# Side-chain changes in a minibinder against a HIT domain-containing protein

The target was a HIT domain-containing protein from the TACK group.

Target sequence: MSDNCIFCKIVQKKAPASIVYEDKQTMAFMSIQPITLGHTLVIPKNHYENIYEICEEEIGYLYKIVKKITHSIKESFGTDGIRIIQNNGRIAGQVIFHMHVHIIPMKTENQWRHPKNRDAKMLDQDAERIKHLIS

Starting binder: SDANLDTTKAEDRAKIRKRNEEYLDAFYEAMEHQLVKNHGYSKKEAKKIKDIMKKEMAKQYEEALQEDARVQKARQ

The structures and binding effects described here came from computation, not from measurement.

## 1. A3S and F27V

Under A3S and F27V, predicted binding was far worse than for the starting binder, which remained the current lead. Binder loop residue A3 had rested on target D124 and Q125, and F27, in helix 1, on target I32 and Q33. The variant could not be placed reliably. Loss of the ring's packing was a plausible cause, though the changes were not separated.

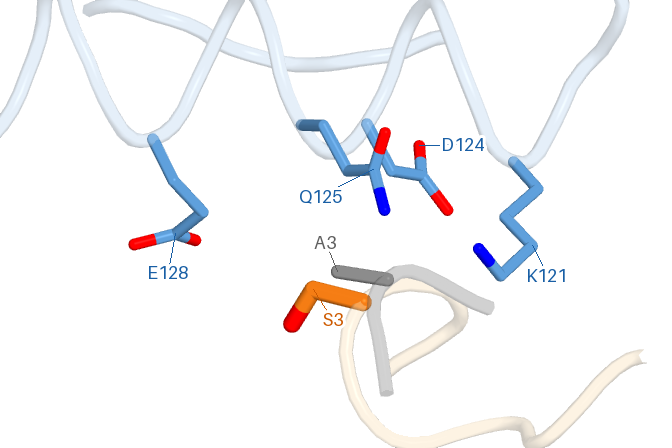
A3S laid onto the earlier pose near target D124 and Q125, with the old side chain gray, the new one orange and target residues blue. In every panel, a dashed line is a polar contact in that particular model; some don't hold up in repeat predictions, and the text doesn't count them.

## 2. A30S and Y61W

The predicted outcome of A30S with Y61W was a large gain of affinity, and this variant became the current lead. In binder helix 2, Y61 had contacted target R118 and D119, whereas W61 lay against target I32, D119, A120 and L123. The larger ring probably covered more nonpolar surface. Binder S30 kept helix 1 against target I6 and may also have contributed.

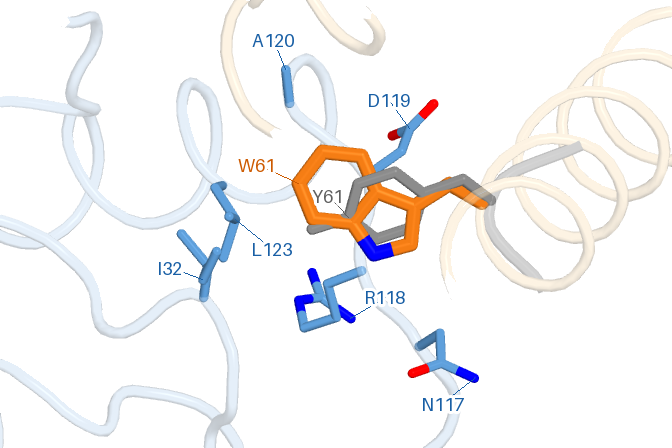
Y61W among target I32, D119, A120 and L123.

## 3. D2N and A3L

D2N and A3L had a neutral influence on modelled binding and were not kept. Binder N2 removed a negative charge near target D124 but lost the backbone hydrogen bond to it. Binder L3 reached target E128 while giving up the backbone bond to target Q125. Gains and losses may have cancelled.

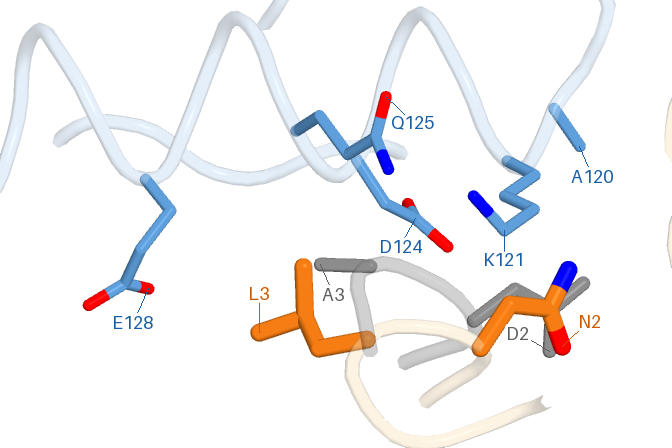
D2N and A3L beside target K121, D124, Q125 and E128.

## 4. Y23Q and W61D

With Y23Q and W61D, computed binding was much poorer, and no dependable complex emerged. Both binder rings had covered target I32 and A120, and Y23 had also hydrogen-bonded to target S18. Smaller polar side chains presumably suited this largely nonpolar patch badly.

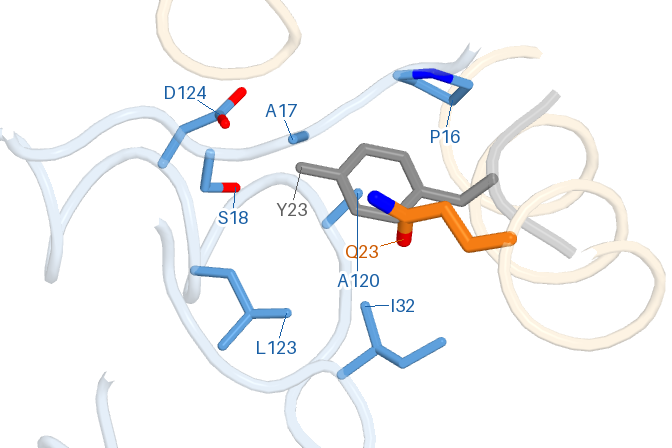
Y23Q near target P16, A17, S18 and I32.

## 5. R19M

For R19M, the prediction was essentially unchanged affinity, so the current lead stood. Methionine kept binder helix 1 against target A120 but lost the salt bridge to target D124 and the hydrogen bond to the target A17 backbone. Binder Y23 picked up hydrogen bonds to both, which may have compensated.

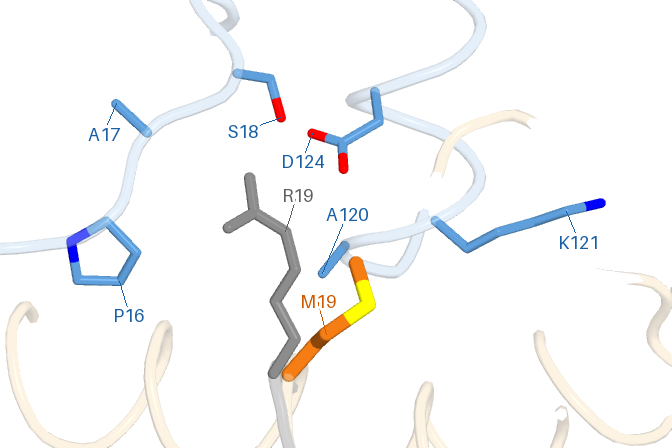
R19M beside target A17, A120 and D124.

## 6. A3G and E22I

A3G and E22I together disfavored predicted binding. In binder helix 1, I22 gained packing against target P16, but G3 made no lasting contact, and its neighbor D2 let go of target K121 and D124. Glycine's flexibility may have loosened the binder's N-terminal loop.

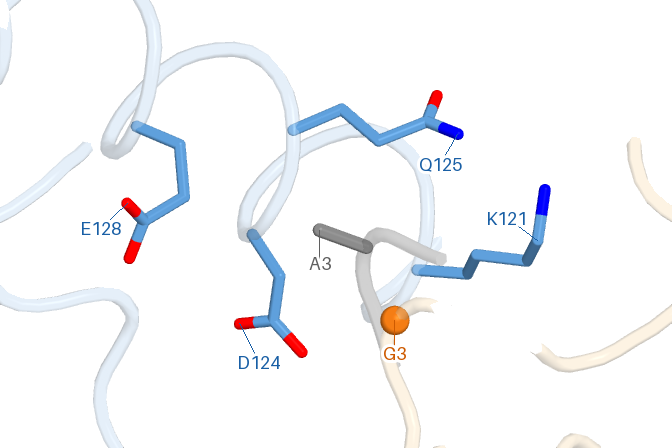
A3G near target K121, D124 and Q125.

## 7. D2L

Under D2L, binding was predicted to be better, and the variant became the current lead. Leucine preserved the loop's backbone hydrogen bond to target D124 and its packing on target K121, and added target A120. Nonpolar contact in place of charge repulsion probably explained the gain, which came even though binder R19 lost its salt bridge.

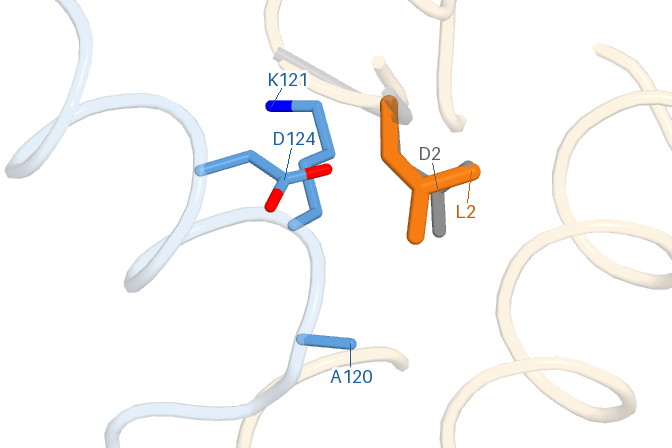
D2L beside target A120, K121 and D124.

## 8. N20R and H39S

The computed result of N20R with H39S was a loss of affinity. In binder helix 1, N20 had hydrogen-bonded to target D119 and the target A120 backbone, while the longer arginine found no stable partner. In the binder's connecting loop, S39 scarcely reached target R90, against which histidine had rested. Either loss could have been responsible.

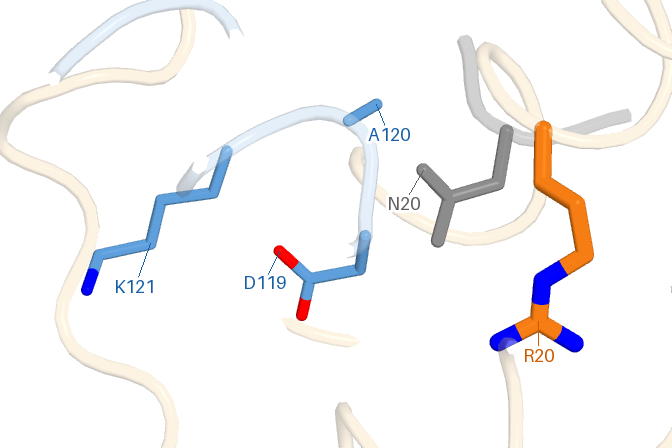
N20R near target D119, A120 and K121.

## 9. Q34M and L65H

Q34M and L65H strongly disfavored modelled binding, leaving the binder's placement uncertain. Binder Q34, in helix 1, had only grazed target N4, V95 and F97, and binder L65, in helix 2, had just brushed target D119. Such slight contacts did not explain the result.

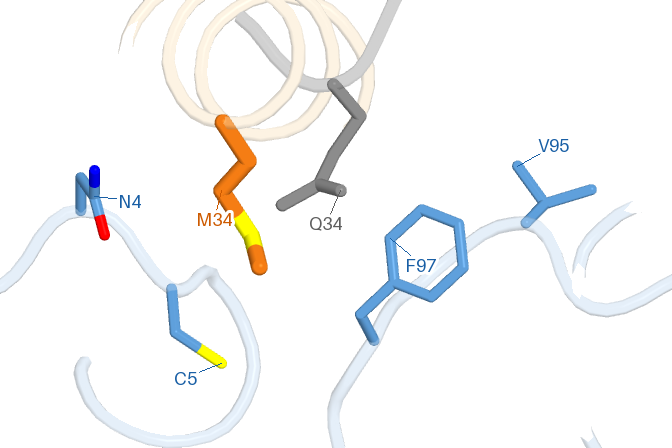
Q34M near target N4, V95 and F97.

## 10. L2E and D68E

With L2E and D68E, expected binding was far worse. Binder E2 lost leucine's packing and backbone hydrogen bond and returned a negative charge to the vicinity of target D124. In binder helix 2, E68 kept the salt bridge to target K121 but approached target D119. Repulsion at either acidic site may have added to the cost of the lost loop contacts.

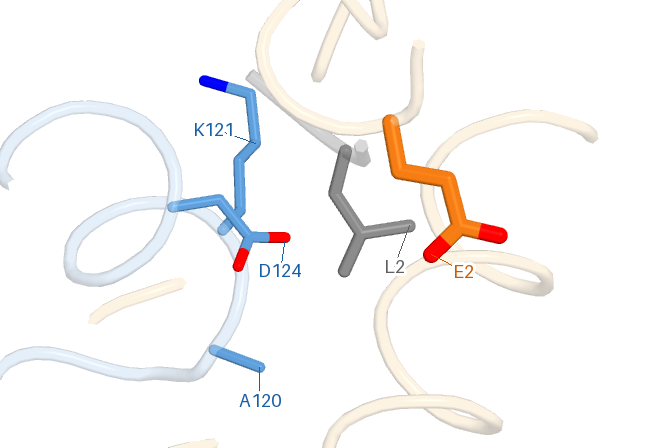
L2E beside target A120, K121 and D124.

## 11. A3I and L65K

For A3I with L65K, the prediction was a large loss of affinity. Binder I3 reached target E128 but lost the backbone bond to target Q125, and binder K65 only skimmed target N117. The whole binder shifted, and its N20 parted from target D119. That displacement may have mattered more than either local contact.

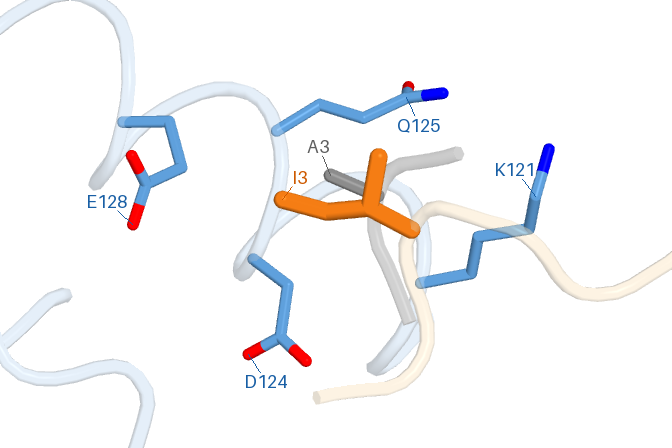
A3I beside target D124, Q125 and E128.

## 12. N38E

N38E, at the end of binder helix 1, had a neutral influence on predicted binding and was not kept. Both side chains lay against target F97, suggesting that this contact depended little on charge.

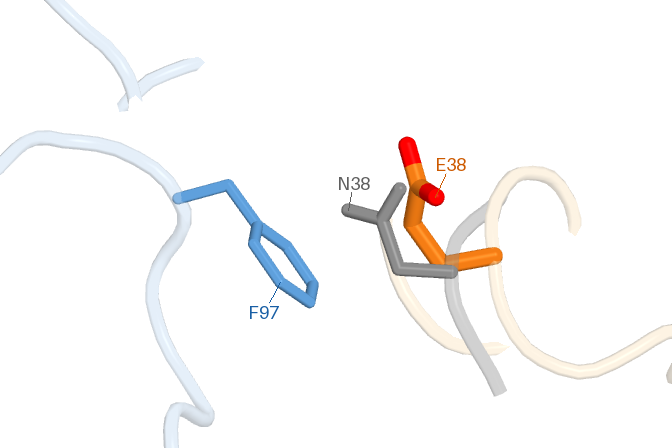
N38E next to target F97.

## 13. A3L and Y23F

Under A3L and Y23F, computed binding was about the same, and the current lead stood. Binder F23 lost the hydrogen bonds to target S18 but still covered target P16, A17, I32 and A120, so the ring seemed to matter more than the hydroxyl. Binder L3 again traded a backbone bond for contact with target E128.

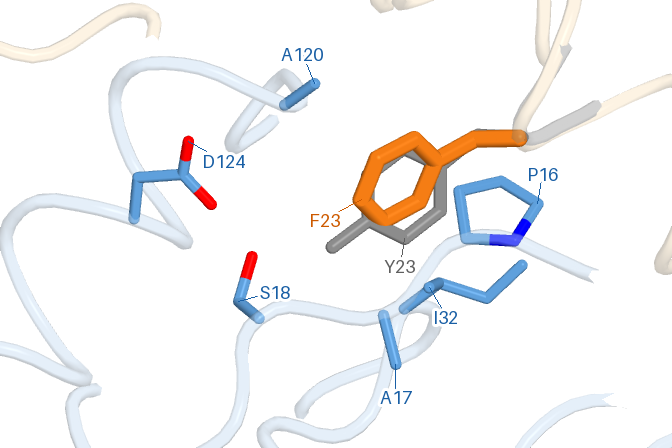
Y23F among target P16, A17, S18, I32 and A120.

## 14. I16L and D68L

The modelled outcome of I16L with D68L was a steep fall in affinity, with no trustworthy bound structure. Both binder residues had engaged target K121, I16 by packing from helix 1 and D68 through a salt bridge. Leucine could not supply that charge pair, and its different branching may also have fitted position 16 poorly.

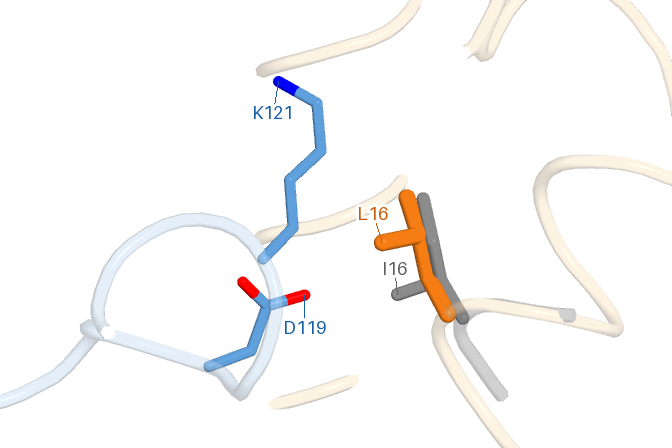
I16L laid onto the earlier pose near target D119 and K121.

## 15. R19K and F27I

R19K and F27I, both in binder helix 1, disfavored predicted binding. K19 lost contact with target P16, and binder I27 held target I32 but not Q33. Binder S30 also lost a hydrogen bond to the target I6 backbone. Since position 19 had tolerated methionine, the missing ring was the likelier cause.

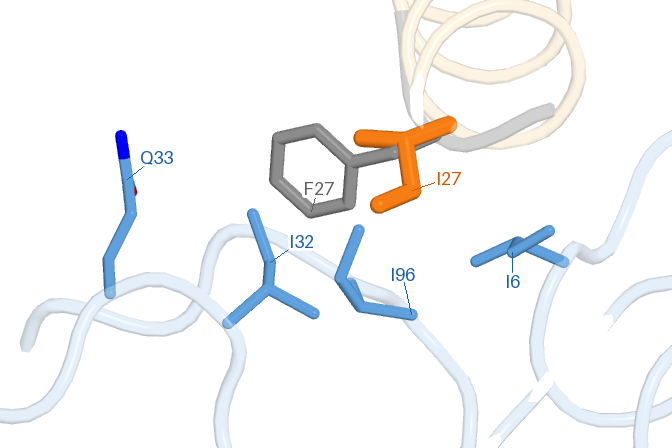
F27I near target I6, I32 and Q33.

## 16. I16F and Y23F

With I16F and Y23F, binding was predicted to be far worse, and the complex could not be modelled with confidence. Y23F had been tolerated in variant 13, which pointed toward I16F. A bulky ring may not have fitted where isoleucine met target K121.

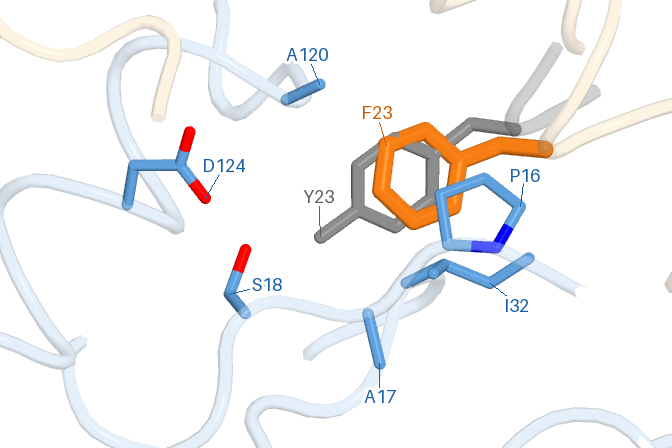
Y23F near target P16, S18, I32 and A120.

## 17. Q34E and M57H

The computed outcome of Q34E with M57H was a gain of affinity, making this variant the current lead. Where glutamine had made only glancing contact, binder E34 lay against target I96 and hydrogen-bonded to the target F97 backbone. In binder helix 2, H57 exchanged methionine's contact with target Q33 for packing on target I32 and a hydrogen bond to its backbone. Binder M31 and H39 also engaged target V95. Either new polar side chain may have helped by pairing with exposed main chain.

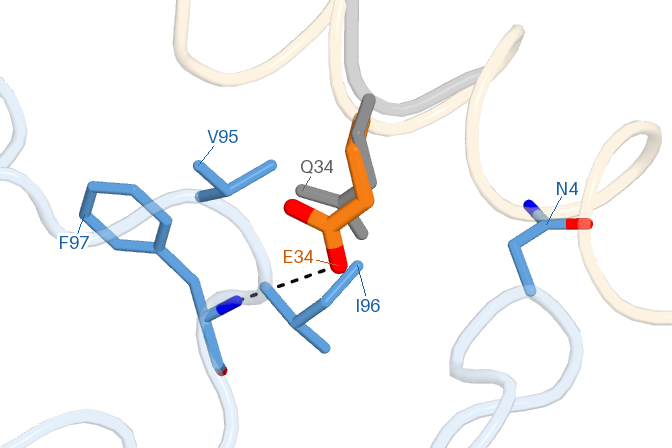
Q34E beside target V95, I96 and F97.

## 18. F27T and L65T

F27T and L65T heavily disfavored modelled binding, and no reliable arrangement was found. Binder F27 had covered target I32 and Q33, which a small polar threonine was unlikely to do. Binder L65 had hardly met target D119, but its earlier replacements had also accompanied large losses, so either change could have contributed.

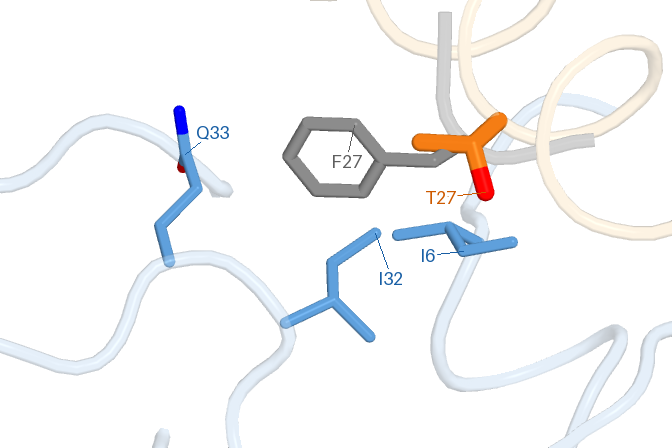
F27T laid onto the earlier pose near target I6, I32 and Q33.

## 19. E34D and D68E

Under E34D and D68E, predicted binding was much worse. The shorter binder D34 lost the packing on target I96 and the bond to the target F97 backbone, and binder M31 and H39 released target V95. Binder E68 again kept its salt bridge but sat near target D119. Too little reach at one position and too much at the other may both have counted.

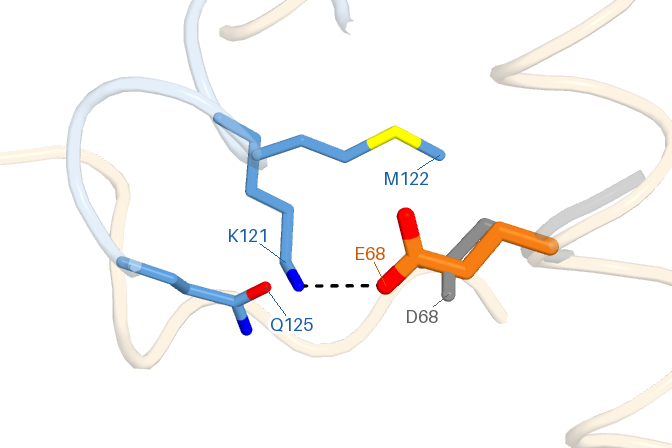
D68E near target K121, M122 and Q125.

## The resulting binder and the target's preferences

The best design overall was variant 17, which carried D2L, A30S, Q34E, M57H and Y61W and was predicted to bind far better than the starting binder.

Final binder: SLANLDTTKAEDRAKIRKRNEEYLDAFYESMEHELVKNHGYSKKEAKKIKDIMKKEHAKQWEEALQEDARVQKARQ

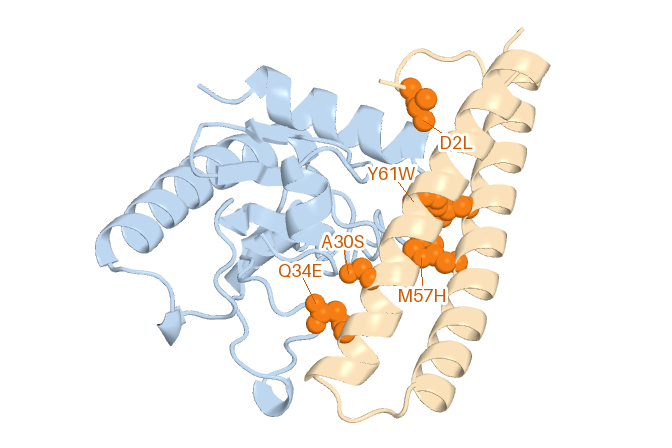
The whole final complex, with the target pale blue, the binder pale orange and side chains that differ from the start as orange spheres.

The predictions favored aromatic side chains around target I32: tyrosine or phenylalanine at binder position 23, phenylalanine at 27 and tryptophan at 61. Around this core, they favored polar groups able to reach the target backbone, namely binder N20, S30, E34 and H57. These preferences came from paired changes, so individual contributions remained uncertain.

Along the target helix from A120 to Q125, the clearest preference was for leucine over an acid at binder position 2. Alanine or leucine served at binder position 3, and binder I16 and D68 were best left against target K121. Binder positions 19 and 38 accepted methionine and glutamate, respectively.

The predictions disfavored variants that removed the core rings, brought acidic side chains close to target D119 or D124, put glycine at binder position 3 or shortened binder E34. Variants replacing binder I16, N20 or L65 also fared poorly, although L65 made almost no contact with the target.